# A nanobody against a Bacteroidota anti-sigma factor antagonist

The target was an anti-sigma factor antagonist from Bacteroidota.

Target sequence: MINTEKRGRIEIVSLTESKLNALTAETFREEVTLLFSENNSRVIINLTGVDYIDSTGFGALLSLLRVAKNNYGMLKLCSPEEPVKKIFSTLHLDSIFEIYSNLDECLKSFS

Starting nanobody, numbered sequentially along the chain: QVQLQESGGGLVQPGGSLRLSCAASGTIGSDDWMGWYRQAPGKERELVASIVPGVGTSYAESVEGRFTISRDNVKNTLYLQMNSLKPEDTAMYYCRDFNTDSWGQGTQVTVSS

In silico complex, binder last:
């Protein structure tokens, strides 16, 4: 479900699927949750290529943000495609998540 | 199946306050993402506030600083405290549980001199 890349202390997660929905969200949540098994984890979810997120998908992202907070870690998002970015705004989730336009800006935010 | 029932609406003067309640029957997850929507006549239903327990709250720009969302997991009740009410806040107010996609039937708020 995910590919991971490590840069320093930061885990960068990419989805292998283009959709985060009822069929994919639970597996995605389970796999990313493992990255927070230790405290103070730093995780970026790179949304490049993700063209669809429904309420189940947003619920998974919110659950992961809760996991991050409970483990004193950080979860940030980057590179949302335009349709997904608009839904974040409509649901007022852009005030809850830290969202960056691209991976480089997101990486700089940890400095 | 979860049933949501709003209460606390009414007629209030500009600058006044109301507290809306949303009582849930049935099983509601203590971590459920919940929110308040409103719909004024001739307008689309809009999200005005949401709460994700343990994560945070969010507000529409038009109500930020005046409205406060909260949840009492013991009473299984979602609240919306509305202060400094304006005529523009006149609407039918609905609570929603995003996890179950459940909606209440609404409570009317009217702000008029």
């Amino acid at each position: 479900m995910i590919n991971t890349e490590k840069r320093g202390r930061i885990e960068i997660v990419s989805l292998t699927e283009s959709k985060l929905n009822a069929l994919t969200a639970e597996t995605f949540r389970e796999e990313v949750t493992l990255l927070f098994s230790e405290n103070n984890s730093r995780v970026i979810i790179n949304l490049t290529g993700v063209d669809y997120i429904d309420s189940t998908g947003f619920g998974a992202l919110l659950s992961l943000l809760r996991v991050a907070k409970n483990n004193y870690g950080m979860l940030k998002l980057c590179s949302p495609e335009e349709p997904v970015k608009k839904i974040f705004s409509t649901l007022h989730l852009d005030s809850i998540f830290e969202i960056y336009s691209n991976l480089d800006e997101c990486l700089k935010s940890f400095s | 199946q979860v049933q949501l029932q709003e209460s606390g609406g009414g007629l209030v003067q500009p600058g006044g306050s109301l507290r809306l309640s949303c009582a849930a029957s049935g099983t509601i997850g203590s971590d459920d993402w919940m929110g308040w929507y409103r719909q004024a006549p001739g307008k689309e239903r809009e999200l005005v506030a949401s709460i994700v327990p343990g994560v945070g709250t969010s507000y529409a720009e038009s109500v930020e600083g005046r409205f406060t969302i909260s949840r009492d997991n013991v009473k299984n009740t979602l609240y919306l405290q509305m202060n400094s009410l304006k005529p523009e806040d006149t609407a039918m107010y609905y609570c929603r549980d995003f996890n179950t996609d459940s909606w209440g039937q609404g409570t009317q708020v009217t702000v008029s001199s």

All structures and binding effects here are computed predictions, not measurements, and they may be mistaken.

## CDR2 and CDR3 along the target's helices

Round 1 made the replacements P53A+S58A in CDR2. The binder's Pro53 had a backbone hydrogen bond to target Arg66, and its Ser58 rested against target His92 and Ile96. Introducing the pair increased predicted affinity, and this became the current lead. Ala53 kept the bond, while Ala58 packed only on Ile96. Elsewhere, binder Asp31 stopped packing on Arg66, and framework Leu47 lost its backbone hydrogen bond to His92. Alanine may suit the nonpolar Ile96 better than serine does, but the contacts alone did not explain the gain.

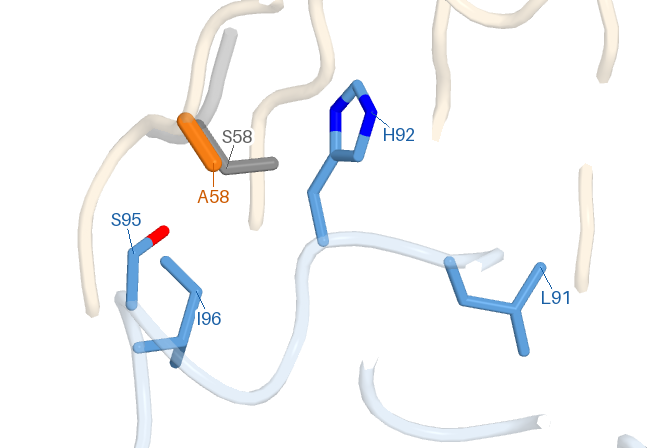
S58A near target Leu91, His92, Ser95 and Ile96, with the old side chain gray, the new one orange and target residues blue. Dashes in these pictures mark polar contacts in a single prediction; only those that persist from model to model count as bonds in the text.

Round 2 tried G56A+F98L. Binder Gly56 had no lasting target contact, while Phe98 in CDR3 lay against target Leu91. The variant was predicted to lose much of its affinity, and no reliable bound structure emerged. Leucine may have covered Leu91 less well than an aromatic ring, or the CDR2 turn may have needed glycine's flexibility.

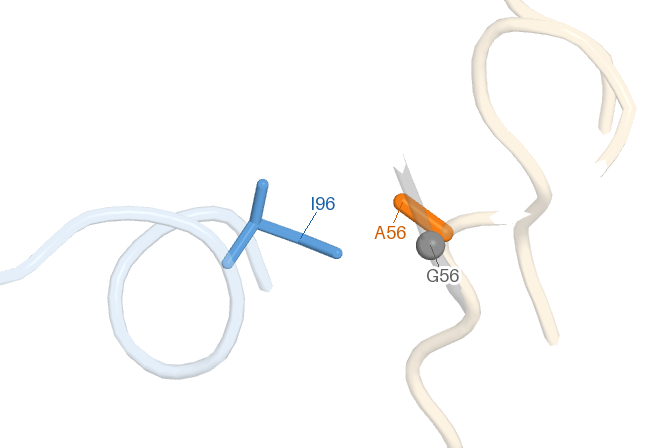
G56A near target Ile96, overlaid on the lead's pose.

In round 3, V55G+R96K changed a binder valine that packed on target Leu65 and Arg66, and a CDR3 arginine that grazed target Leu91. As a result, predicted affinity fell sharply, with no dependable pose. Glycine plausibly removed useful nonpolar surface, though lysine, which keeps arginine's charge but not its shape, could also have contributed.

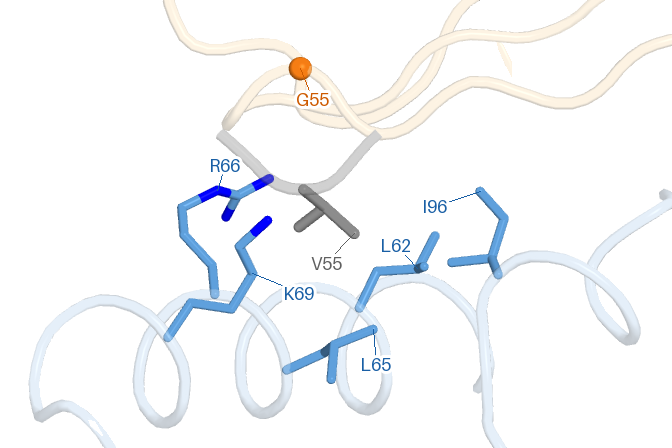
V55G overlaid on the lead's pose, near target Leu62, Leu65 and Arg66.

Round 4 combined D31Q+F98L. In the current lead, CDR1's Asp31 had no steady partner, and Phe98 contacted target Leu91. Modelled binding deteriorated badly, and the complex could not be placed with confidence. F98L had now appeared in two such losses, casting suspicion on removing the ring, although it was never tested alone.

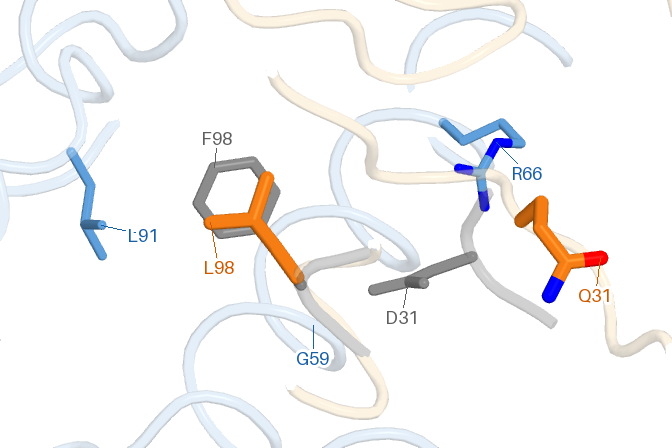
F98L and D31Q overlaid on the lead's pose, with target Gly59, Arg66 and Leu91.

Round 5 brought G54P+Y59F+F98E. Binder Gly54 brushed target Arg66 and Lys69, Tyr59 brushed target His92, and Phe98 sat on target Leu91. The variant was expected to bind far less tightly than the current lead, and its pose was uncertain. Glutamate is a poor partner for a leucine, and proline may also have strained the CDR2 turn.

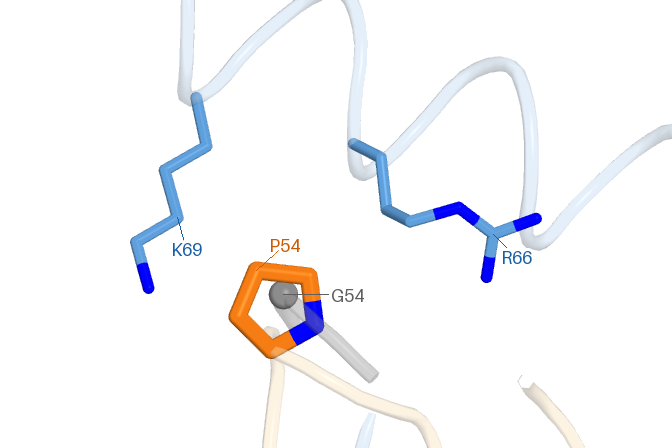
G54P beside target Arg66 and Lys69.

## The Leu62 and Ile96 surface

Round 6 tested S50F+V52W+A53S. Binder Ser50 lightly touched target Leu91, Val52 packed on target Leu62, and Ala53 hydrogen-bonded to target Arg66 through its backbone. Together the replacements lowered predicted affinity drastically, leaving no credible complex. Two large rings in place of small side chains may have overfilled the interface.

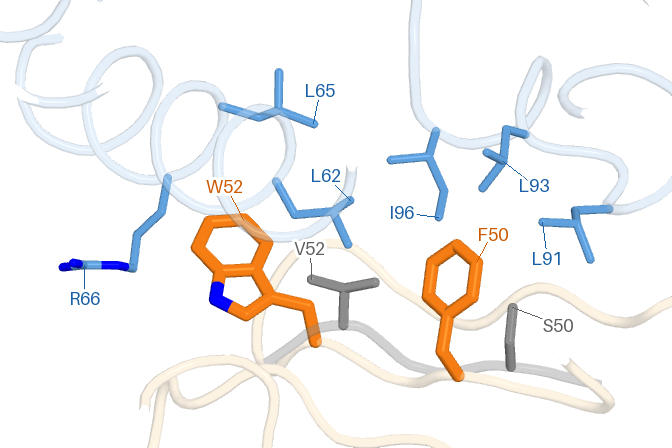
V52W and S50F with target Leu62, Leu91, Leu93 and nearby residues.

Round 7 turned to S30A+T57W. Ser30 in CDR1 had no regular target contact, and Thr57 in CDR2 only skimmed target Ile96. Introducing them decreased predicted affinity, though less severely. Ala30 stayed clear of the target, and Trp57 still only skimmed Ile96. The large ring added no real packing, and the contacts gave no reason for the drop.

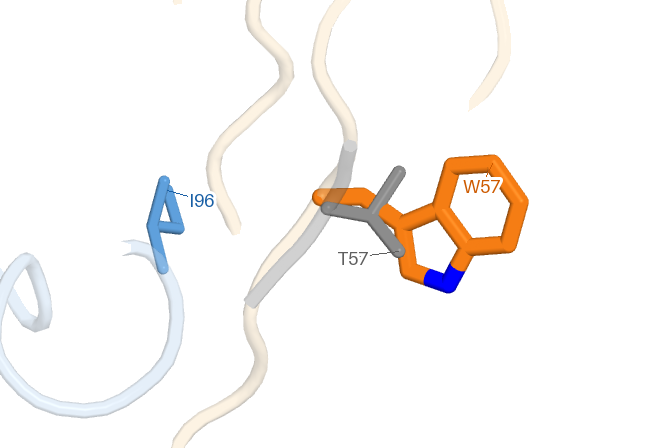
T57W near target Ile96.

Round 8, V52Q+V55Y, replaced the binder valines that lay against target Leu62 and against target Leu65 and Arg66, respectively. The variant was predicted to lose affinity heavily and had no trustworthy pose. Glutamine put a polar amide where a leucine was the partner, and tyrosine may have been too bulky to sit along the helix.

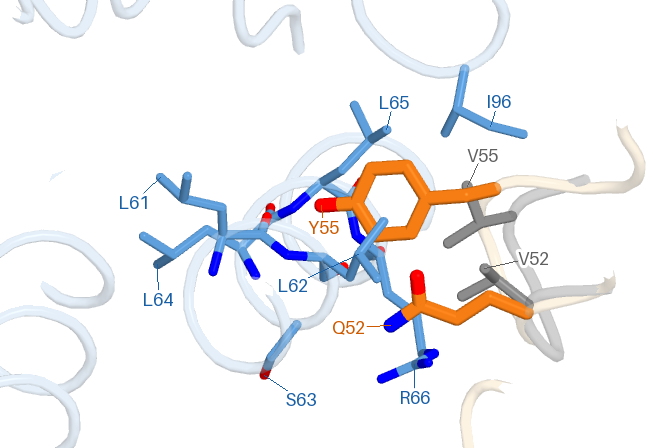
V55Y and V52Q overlaid on the lead's pose, with target Leu62, Leu65 and Arg66.

Round 9 used V52L+G56Y+T57N. Binder Val52 met target Leu62, Gly56 had no stable contact, and Thr57 grazed target Ile96. Much of the predicted affinity was lost, and the binding mode was unresolved. Leucine is as nonpolar as valine, so shape may matter at position 52, but replacing Gly56 was an equally plausible cause.

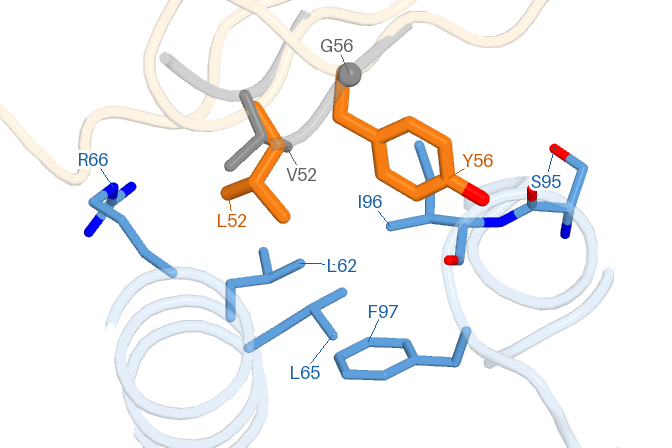
G56Y and V52L overlaid on the lead's pose, near target Leu62, Leu65 and Ile96.

## CDR1 and CDR2 near Arg66 and His92

Round 10 paired S30D+Y59F, at a binder serine with no steady contact and a tyrosine that just reached target His92. Modelled binding held about level, and the current lead stayed. Asp30 found no partner, and Phe59 touched His92 as lightly as before, suggesting that the tyrosine's hydroxyl mattered little.

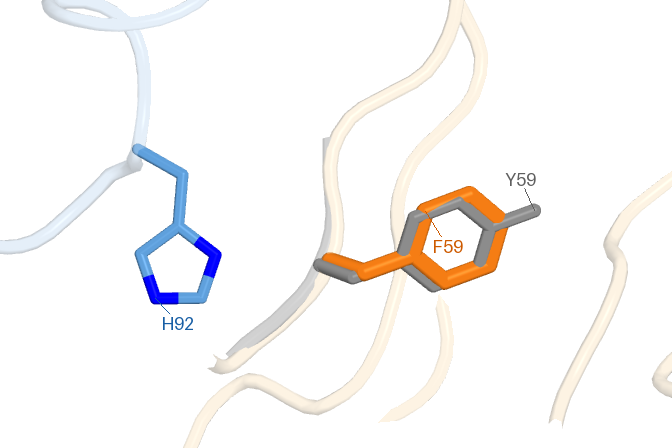
Y59F beside target His92.

Round 11 introduced S30T+V52I+G56L. Of the three binder residues, only Val52 had a steady contact, with target Leu62. The variant was expected to bind much more weakly, and no convincing pose was found. Isoleucine adds just one carbon to valine, so either that site was very tight or, as rounds 2 and 9 also allowed, the loop depended on Gly56.

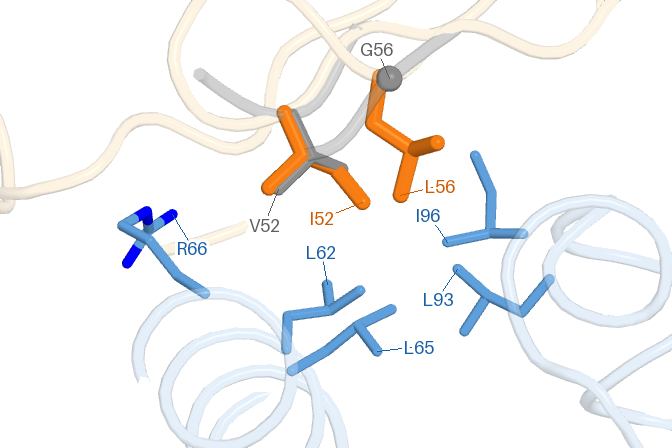
V52I and G56L overlaid on the lead's pose, near target Leu62, Leu65 and Ile96.

Round 12 tried S30G+A53V. Binder Ser30 was not engaged, and Ala53 held the backbone hydrogen bond to target Arg66. The pair left predicted affinity essentially unchanged, and the lead was retained. Gly30 made no steady contact and Val53 kept the bond, as fits an interaction made by the main chain.

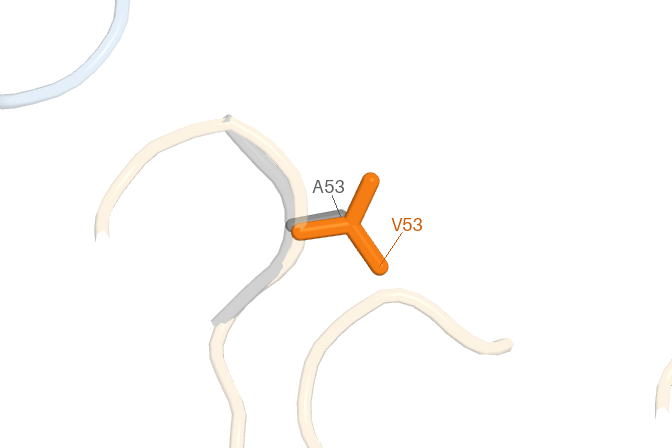
A53V, with no target residue close enough to be drawn.

Round 13 made S30I+V55I+Y59S. Binder Ser30 had no partner, Val55 packed on target Leu65 and Arg66, and Tyr59 brushed target His92. Introducing all three left predicted affinity about the same, so none was carried forward. Ile55 preserved both contacts, probably because it resembles valine, and Ser59 still brushed His92. Ile30 stayed unengaged, while binder Ala58 no longer packed on target Ile96.

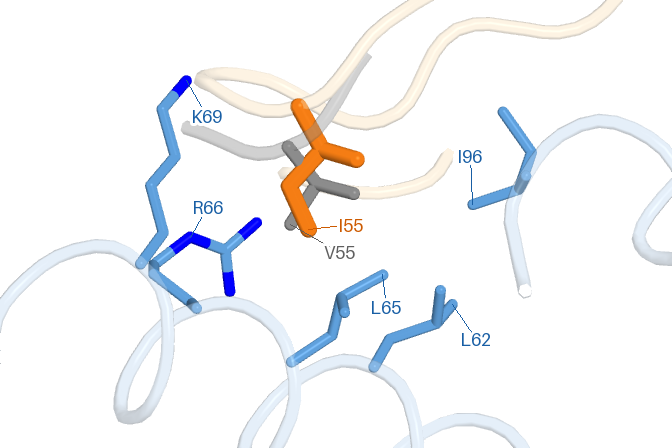
V55I with target Leu65, Arg66 and their neighbors.

Round 14 tested S30L+D32Y+Y59F. Neither Ser30 nor Asp32 of the binder touched the target consistently, and Tyr59 grazed target His92. The variant was predicted to gain affinity and became the current lead. Leu30 made no steady contact, Tyr32 lightly touched target Arg66, and Phe59 still grazed His92. The larger changes were indirect: binder Asp31 now packed on Arg66 and formed a salt bridge with it, and Leu47 regained its backbone hydrogen bond to His92. Tyr32 may have repositioned CDR1 to pair those opposite charges, though no replacement was isolated.

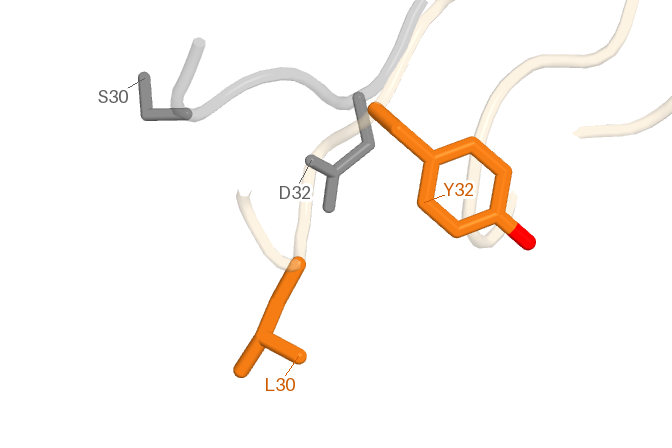
D32Y and S30L, with no target residue close enough to be drawn.

## The nonpolar center and its rim

Round 15 applied A58Y+F98W to the new lead, in which Ala58 packed on target Ile96 and Phe98 only lightly touched target Ser55 and Leu91. As a result, predicted affinity dropped steeply. Tyr58 traded Ile96 for packing and a hydrogen bond with target His92, and Trp98 packed on Leu91. However, binder Leu47 lost both its packing on Leu91 and its bond to His92. The larger rings may have pried the framework away, outweighing their own new contacts.

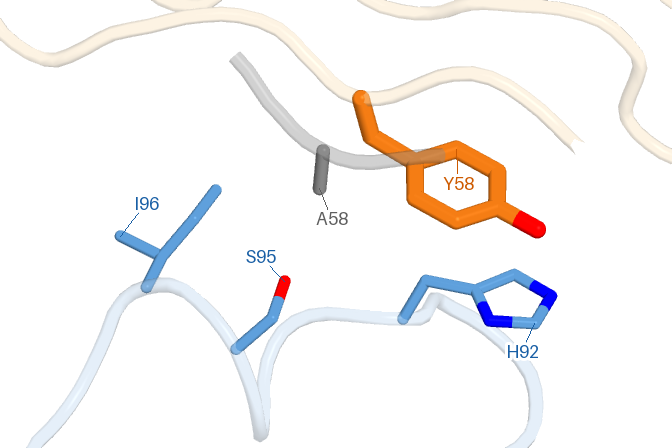
A58Y beside target His92, Ser95 and Ile96.

Round 16 was W33R+V55I+F59Y. Binder Trp33 lay against target Phe58, Leu62, Leu91 and Leu93, while Val55 packed on target Arg66 and Phe59 brushed target His92. Modelled binding deteriorated sharply, with no reliable pose. Ile55 and Tyr59 had both been tolerated before, so the likeliest cause was exchanging a broad aromatic ring for a charge in a hydrophobic patch.

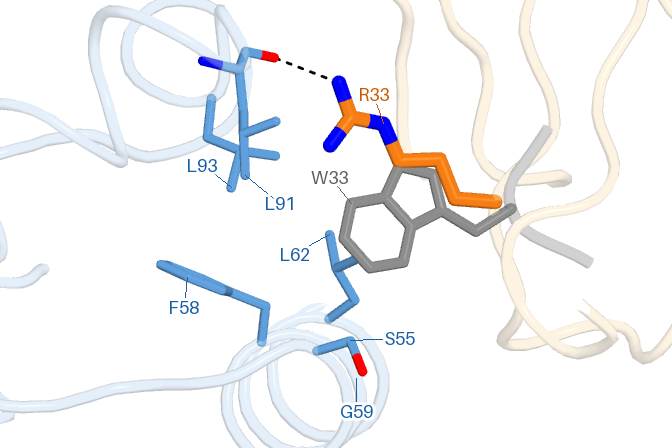
W33R among target Phe58, Leu62, Leu91 and Leu93.

Round 17 tried L30E+A53P. Binder Leu30 had no steady contact, and Ala53 made the backbone hydrogen bond to target Arg66. The variant was expected to bind far less tightly than the current lead. Yet Pro53 kept the bond, Glu30 remained unengaged, and binder Ala58 even gained packing on target His92. The contacts did not account for the loss, although restoring proline, which had been removed in round 1, may have stiffened CDR2 unfavorably.

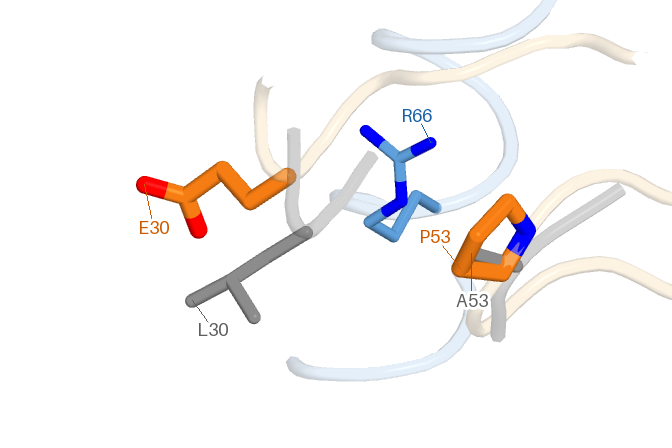
A53P and L30E, with target Arg66.

## What this target wants from a binder

The best design overall came from round 14 and carried S30L+D32Y+P53A+S58A+Y59F. It was predicted to bind better than the starting nanobody, with a confidently modelled interface.

Final sequence: QVQLQESGGGLVQPGGSLRLSCAASGTIGLDYWMGWYRQAPGKERELVASIVAGVGTAFAESVEGRFTISRDNVKNTLYLQMNSLKPEDTAMYYCRDFNTDSWGQGTQVTVSS

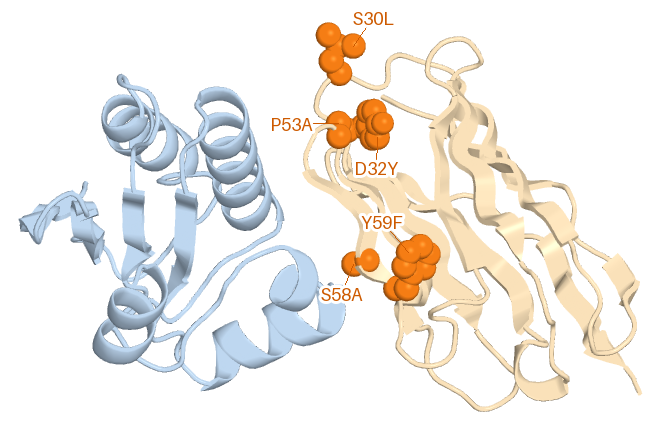
The final complex, with the target pale blue, the binder pale orange and side chains that differ from the start as orange spheres.

The predictions favor a closely fitted nonpolar center. The binder's Trp33 covered target Phe58, Leu62, Leu91 and Leu93, supported by Val52 on Leu62 and framework Leu47 on Leu91 and His92. Around it, they favor valine or isoleucine at binder position 55, a small residue at 58 near target Ile96, and phenylalanine at 98 near Leu91.

Target Arg66 was the polar anchor, forming a salt bridge with binder Asp31 and a hydrogen bond with the backbone at position 53, where alanine or valine was tolerated. Tyr32 accompanied that salt bridge, while binder positions 30 and 59 accepted varied side chains.

The predictions argue against charged or polar groups facing the target's leucines, extra bulk at binder positions 50, 52 and 58, and proline at 53. Every variant that replaced Val52, Gly56 or Phe98 fared much worse, though always with other changes present, so keeping all three is the cautious reading.